**Engineer:** The target is ribosomal protein S18-alanine N-acetyltransferase from Synergistales: MLLVDIEFCDIHDLDDIYTIEKEAHPNPWPYVVFETDLKYSGDRIFYLGAWWRGKLCGFGVCRREGRALKIMNLAVLPEFRRHKVASQLLLAMGEVGLELTCRKALLEVRVTNRPAITLYEQFGFKKLRILSRYYEDGEDAYLMASPLPFPGVKAEESVDV

The starting design is a 67-residue minibinder: GLDIFSKVFEEMHKAFLPVLENALSLTREEIEEKIEEIRKEFPEHPDKYEYLKEYFTPMIEKKLAAQ

The predicted pose of the binder on its target:
């Protein structure tokens, strides 16, 4: 386990965030989405970064939707995987949700993404339903939810993604 | 990974962005007209349109309120 520093990101982190996104995801978000978020949405869409010894090694993106915190993105550099960086980011996003008076967290995940599903289940996420053909390539998503605060999970006990 | 964006989503995002960037140069009516033109340009993607309208509207309103 690497203990990271969790802080909010800002526009100066844009290029590092995009680098992580491209390395972590086969279908990365477009650069313009990160740029728009970081320039214009700082009070509604929250970017949390994970730094280890000054290096941004992962980030998470979340937004309040009523009493739900929607987890929009979670990415960790491949060389920092299996060190519980994703778990630390997820815990921190849960704390943001509590500060925003959310009572649950929601996310969508590809039905084939078993490492991510395993991580989310350790944080109390349950599959609510299948969203048929949710992704452009025709893959289904699970809609998953967990109560906030996340039930009884320590970062060192979770499976990294 | 929680995200996938399509080429259509990116194109539509890029269509909304000038409305936000130029909002202070437009009347409210002109803003609504430009947003409606985006809906008409992408008639086969109403779910993405509604998502992006919901995404951009608060940014536009905040920018208008800040002057």
């Amino acid at each position: 386990m690497l203990l990271v520093d969790i802080e909010f990101c800002d526009i100066h982190d844009l290029d590092d965030i995009y680098t992580i996104e491209k390395e972590a995801h086969p279908n990365p978000w477009p650069y313009v989405v990160f740029e728009t978020d970081l320039k214009y949405s700082g009070d509604r869409i929250f970017y949390l970064g994970a730094w280890w010894r000054g290096k941004l090694c992962g980030f998470g993106v979340c937004r309040r939707e009523g009493r739900a915190l929607k987890i929009m993105n979670l990415a960790v550099l491949p060389e920092f995987r299996r060190h519980k960086v994703a778990s630390q980011l997820l815990l921190a996003m849960g704390e943001v949700g509590l500060e925003l008076t959310c009572r649950k967290a929601l996310l969508e995940v590809r039905v084939t993404n078993r490492p991510a599903i395993t991580l989310y289940e350790q944080f109390g996420f349950k599959k609510l339903r299948i969203l048929s053909r949710y992704y452009e390539d025709g893959e289904d998503a699970y809609l998953m939810a967990s109560p906030l605060p996340f039930p009884g999970v320590k970062a060192e006990e979770s499976v990294d993604v | 990974g929680l995200d996938i964006f399509s080429k259509v989503f990116e194109e539509m995002h890029k269509a909304f962005l000038p409305v936000l960037e130029n909002a202070l140069s437009l009347t409210r009516e002109e803003i609504e007209e430009k947003i409606e033109e985006i809906r008409k340009e992408f008639p086969e993607h109403p779910d993405k349109y509604e998502y992006l309208k919901e995404y951009f509207t608060p940014m536009i309103e905040k920018k208008l309120a800040a002057q």

How does it sit?

**Analyst:** All the structures and binding outcomes here are computed predictions, not measurements. The binder uses its opening loop and helices 1 and 3. In the loop, D3 and F5 lie against target W29, while I4 and S6 reach target Y135 and E136. Along helix 1, H13 covers target V32, V33 and T36, and L20 meets target Y40. From helix 3, Y55, F56 and M59 gather around target T36, and K48 and K62 form salt bridges with target E136 and D43, respectively.

**Engineer:** Up, down, or flat: binding after F5W+Y55P?

**Analyst:** Far down in the prediction, with no reliable placement of the binder. F5 had rested on target W29, P30 and V33, and Y55 had hydrogen-bonded to target D37. Tryptophan needs more room, while proline cannot make that bond and tends to break helices. Either could be responsible.

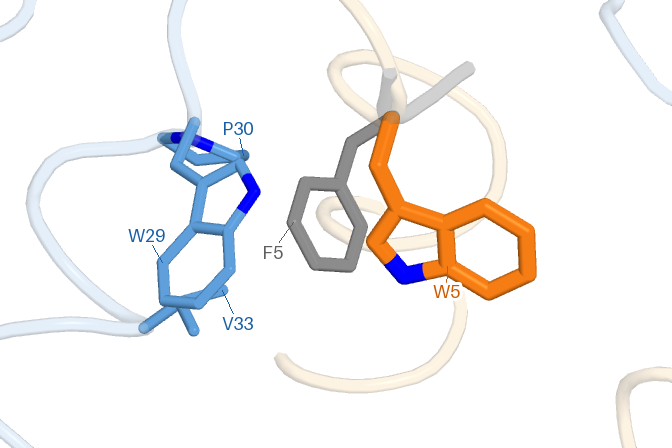
F5W, overlaid on the earlier pose, with the old side chain gray, the new one orange and target W29, P30 and V33 blue. In every panel, a dashed line is a polar contact in that particular model; some don't hold up in repeat predictions, and the text doesn't count them.

**Engineer:** Does E10K+L20F compromise binding relative to the start?

**Analyst:** Yes, predicted binding suffers badly. In helix 1, the edits reverse a charge beside target P30 and add bulk beside target Y40. No dependable complex emerges, so there are no new contacts to separate their effects.

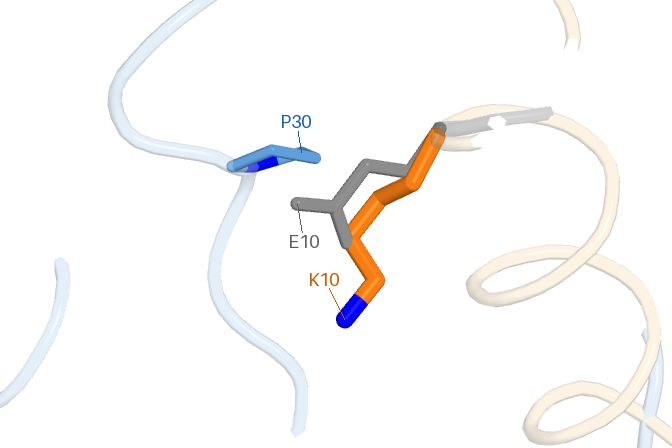
E10K beside target P30, with the variant overlaid on the earlier pose.

**Engineer:** Which direction does affinity move with D3Y+M59L?

**Analyst:** Upward, in the prediction. Binder D3 sat near target E21, so tyrosine may relieve repulsion between two acids. Y3 lies against target M72, and its backbone hydrogen-bonds to target M72 and W29. In helix 3, L59 keeps methionine's contact with target Y40 but not T36. Binder L2, Y51 and Y55 also gain hydrogen bonds to target Y135, R63 and S41, respectively. Neither edit can be credited alone, and both enter the working design.

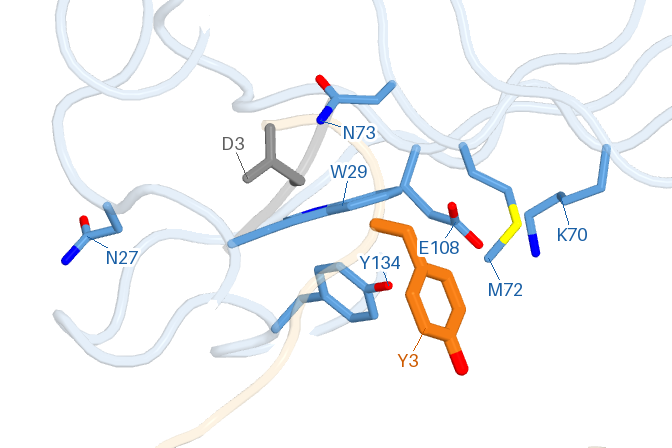
D3Y among target residues including W29, M72 and Y134.

**Engineer:** Briefly: H13M+E54Y and binding?

**Analyst:** The pair is predicted to impair it. Methionine covers target V32, V33 and T36 as histidine did, and binder position 54, in helix 3, only grazes target R44 either way. The contacts don't explain the decline.

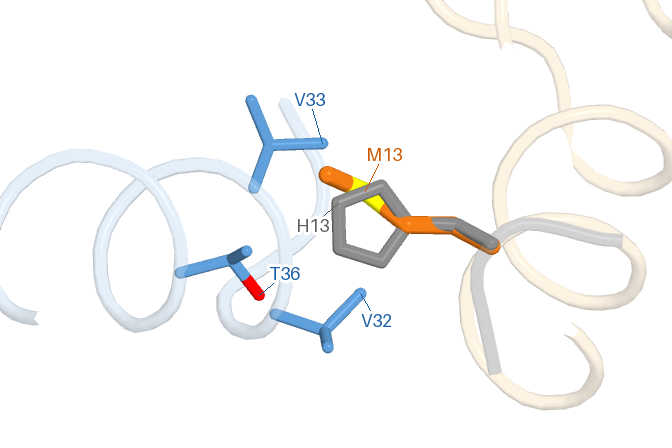
H13M against target V32, V33 and T36.

**Engineer:** Would F5V+L20I make the binder better?

**Analyst:** Probably not; its modelled binding looks worse. V5 keeps target W29 and P30 but no longer reaches V33, while I20 still meets target Y40. Both new side chains branch next to the backbone, which might restrict the loop or strain helix 1, but the cause is unresolved.

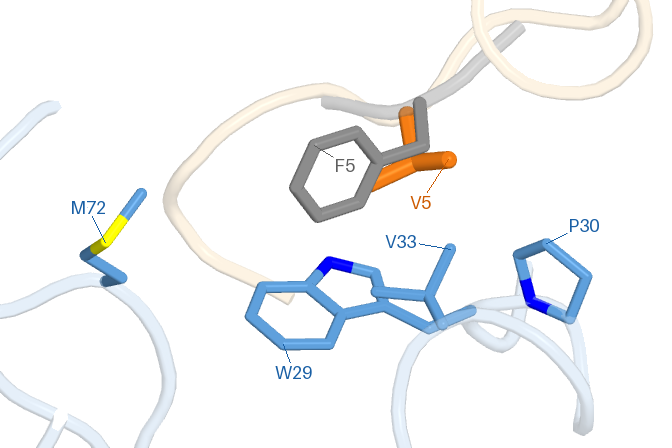
F5V with target W29, P30, V33 and M72.

**Engineer:** Is L20F alone an improvement over the working design?

**Analyst:** No, it's predicted to be on par, and L20 stays. The ring meets target Y40 as leucine did. Elsewhere contacts are traded: binder F5 gains target M72, for example, while binder K62 loses its salt bridge. This tolerance suggests that E10K, or the combination, caused the earlier collapse, though that was on the starting design.

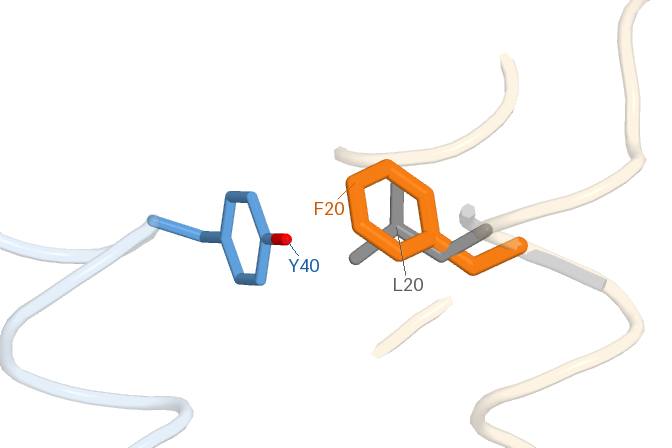
L20F beside target Y40.

**Engineer:** Is binding up, down, or flat after Y3F+L20D?

**Analyst:** Sharply down in the prediction, with no trustworthy pose. Binder position 3, previously against target M72, loses its hydroxyl, and a short acid replaces the leucine on target Y40. Burying that charge could be costly, although the pair doesn't isolate it.

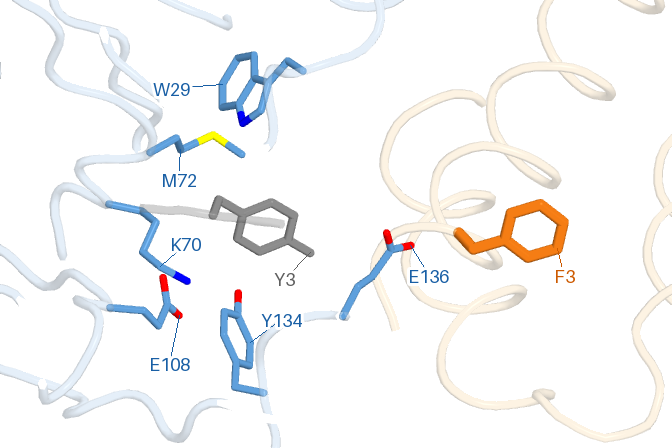
Y3F overlaid on the earlier pose, near target W29, M72 and Y134.

**Engineer:** Does E10L+F56W compromise binding?

**Analyst:** Yes, the computed loss is large, and the binder's placement becomes uncertain. E10 had rested on target P30, and F56 on target T36. Leucine removes a charge, and tryptophan may crowd a spot shared with binder H13 and Y55.

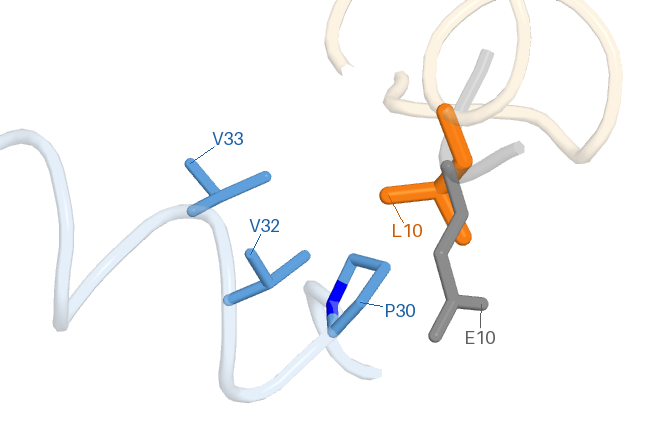
E10L with target P30, V32 and V33.

**Engineer:** Which way does affinity go with H13Y+K62N?

**Analyst:** Predicted affinity goes steeply downward. Y13 retains histidine's partners and even adds a hydrogen bond to target T36, but binder F56 loses its contact there. In helix 3, neutral N62 gives up the salt bridge to target D43. Crowding, the lost charge or both may outweigh the new bond.

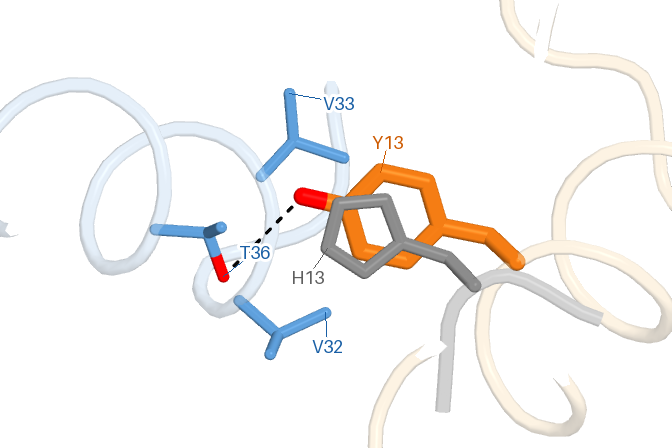
H13Y beside target V32, V33 and T36.

**Engineer:** In short, what does Y55F+L59H do to binding?

**Analyst:** It impairs predicted binding severely. F55 still lies against target T36 and I45, but the tyrosine's hydrogen bonds to target D37 and S41 are gone, as is its backbone bond to R44. H59 puts a more polar group on target Y40. Binder E54 gains a salt bridge to target R44, apparently too little compensation. The missing hydroxyl is a plausible cause, though H59 may contribute.

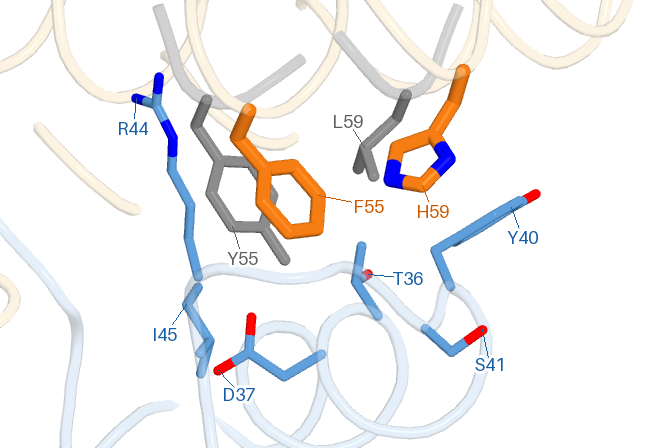
Y55F+L59H with target T36, D37, Y40, S41, R44 and I45.

**Engineer:** Would L2V make the binder better?

**Analyst:** Probably not; predicted binding looks unchanged, so L2 stays in the loop. Valine keeps target M72, L107 and E108 but loses I71, N73 and Y120, and its backbone bonds to target M72 instead of Y135. Leucine's extra reach seems dispensable.

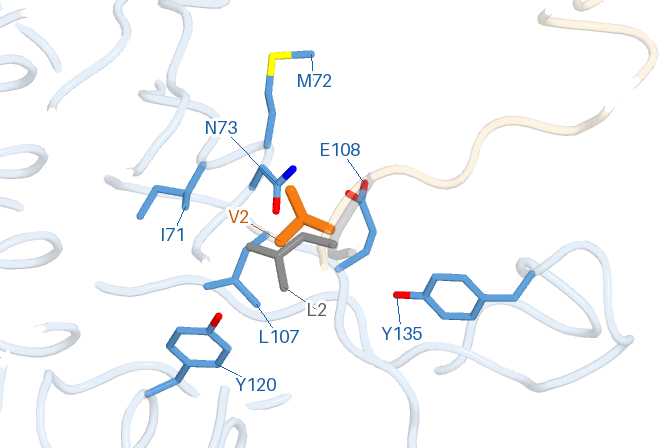
L2V among target residues including M72, L107, E108 and Y120.

**Engineer:** Is the S6Y+Y55R variant an improvement over the working design?

**Analyst:** No, it's predicted to be a long step backward, with no convincing position on the target. In the loop, a bulky ring replaces the small serine that touched target E136. In helix 3, arginine replaces the tyrosine bonded to target D37 and S41, and may bring a positive charge too near target R44. Either edit could disrupt the fit.

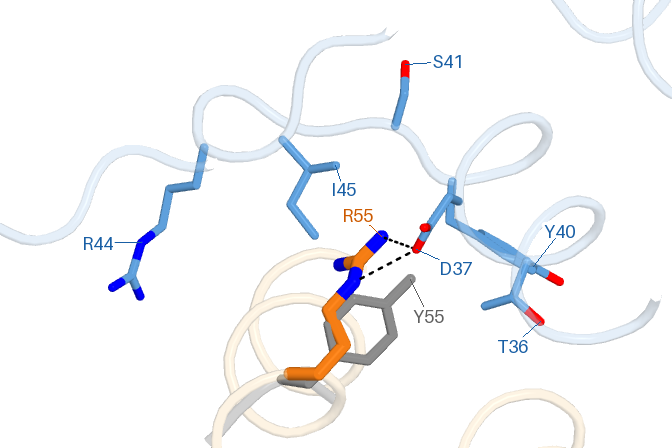
Y55R with target T36, D37, Y40, S41, R44 and I45.

**Engineer:** Up, down, or flat: binding after Y3W?

**Analyst:** Modelled binding is roughly flat, and the edit isn't kept. Tyrosine's contacts with target W29 and M72 give way to packing and a hydrogen bond with target Y134. Neighbouring binder L2 and I4 lose contacts, so gains and losses may cancel.

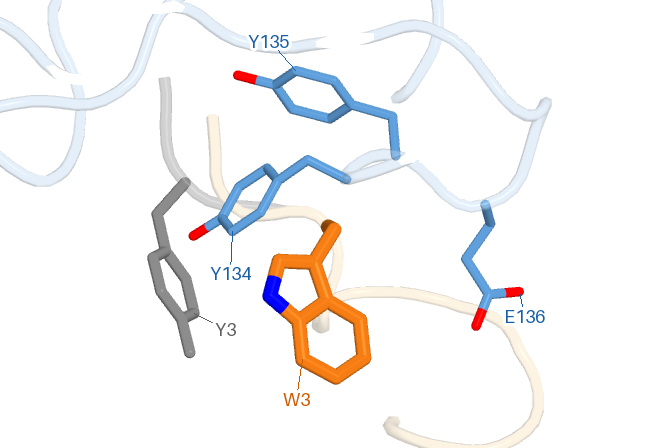
Y3W near target Y134, Y135 and E136, with the old binder overlaid on the new pose.

**Engineer:** Does F5G compromise binding relative to the working design?

**Analyst:** No, it's a predicted improvement, and it joins the working design. Phenylalanine covered target W29, P30 and V33, whereas glycine only brushes target N27 through P30. The pose shifts, however: binder L2 and Y3 exchange their backbone hydrogen bonds to target Y135 and W29 for bonds to Y134, and Y3 also bonds to the backbone of target N27. Glycine's small size and flexibility may let the loop settle in a way that valine or an aromatic residue cannot.

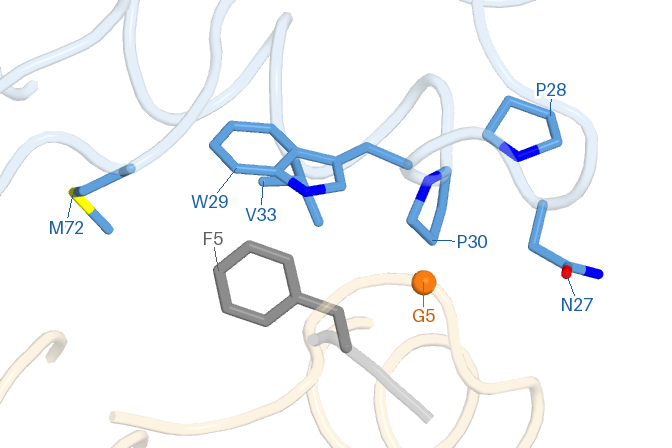
F5G with target N27, P28, W29, P30, V33 and M72.

**Engineer:** Which direction does affinity move with Y3D+L20F?

**Analyst:** Predicted affinity moves upward, and both edits are kept. In the shifted loop, Y3 lay along target Y134, Y135 and E136. D3 gives up the bonds to target N27 and Y134, but rests on Y135 and hydrogen-bonds to the backbone of E136. This restores the starting residue in new surroundings, which may suit it better than its old place near target E21. F20 keeps the contact with target Y40, and binder Y51 gains one with target M72. L20F alone was neutral earlier, which hints at D3 or the combination, but that was before the pose moved.

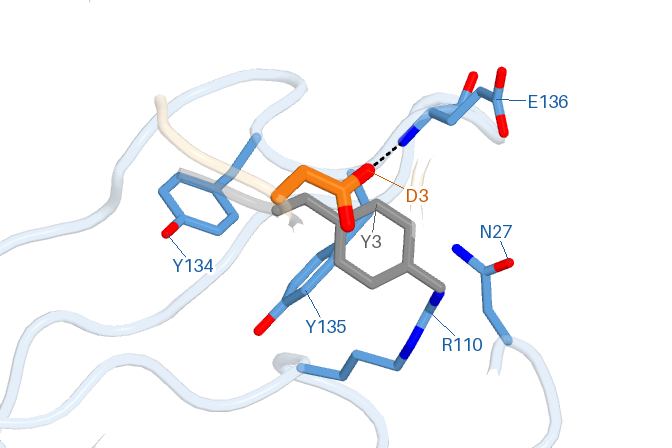
Y3D with target N27, R110, Y134, Y135 and E136.

**Engineer:** Briefly: H13S and binding?

**Analyst:** It greatly impairs computed binding, so H13 stays. Histidine spanned target V32, V33 and T36, while serine scarcely reaches the two valines and misses T36. This single edit suggests that the position needs enough bulk to cover that face of the target helix.

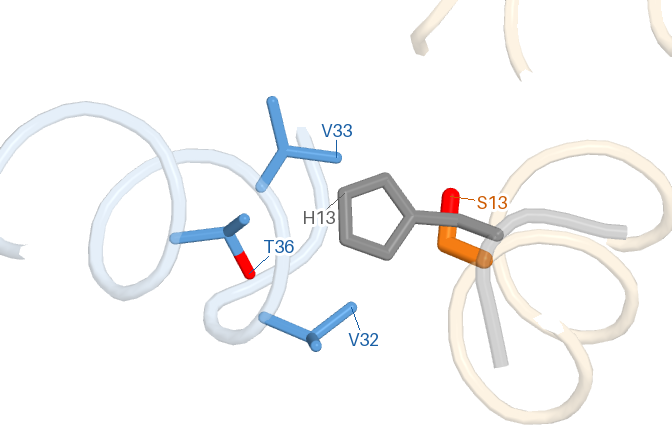
H13S beside target V32, V33 and T36.

**Engineer:** Which design comes out best overall?

**Analyst:** The one carrying F5G+L20F+M59L, with position 3 back at aspartate. Its predicted binding is far better than the start's, and its interface is modelled with confidence. Its sequence is: GLDIGSKVFEEMHKAFLPVFENALSLTREEIEEKIEEIRKEFPEHPDKYEYLKEYFTPLIEKKLAAQ

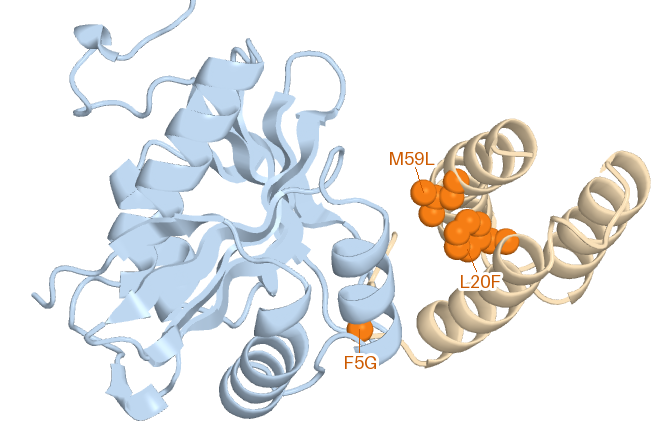
The whole final complex, with the target pale blue, the binder pale orange and the side chains that differ from the start as orange spheres.

**Engineer:** What does this target want from a binder?

**Analyst:** The predictions favor close coverage of the target helix from V32 to Y40. Histidine at binder position 13 has the clearest support: serine appears too small, and variants containing methionine or tyrosine also fall behind. At binder position 55 they favor tyrosine, whose ring lies on target T36 and I45 while its hydroxyl bonds to D37 and S41. Binder F56 adds cover on target T36, and target Y40 is best matched by nonpolar side chains: leucine or phenylalanine at binder position 20, and leucine at 59.

In the binder's opening loop, they favor glycine at position 5, with I4 against target W29 and V33, and D3, S6 and nearby K7 along target E136. Binder positions 2 and 3 are more tolerant, and the best choice at 3 seems to depend on the loop's pose.

Besides shrinking H13, the edits to avoid include replacing binder Y55 or E10, enlarging F56, removing the charge of K62, and placing acidic or polar groups on target Y40. Those warnings come from paired edits, so each is less certain individually.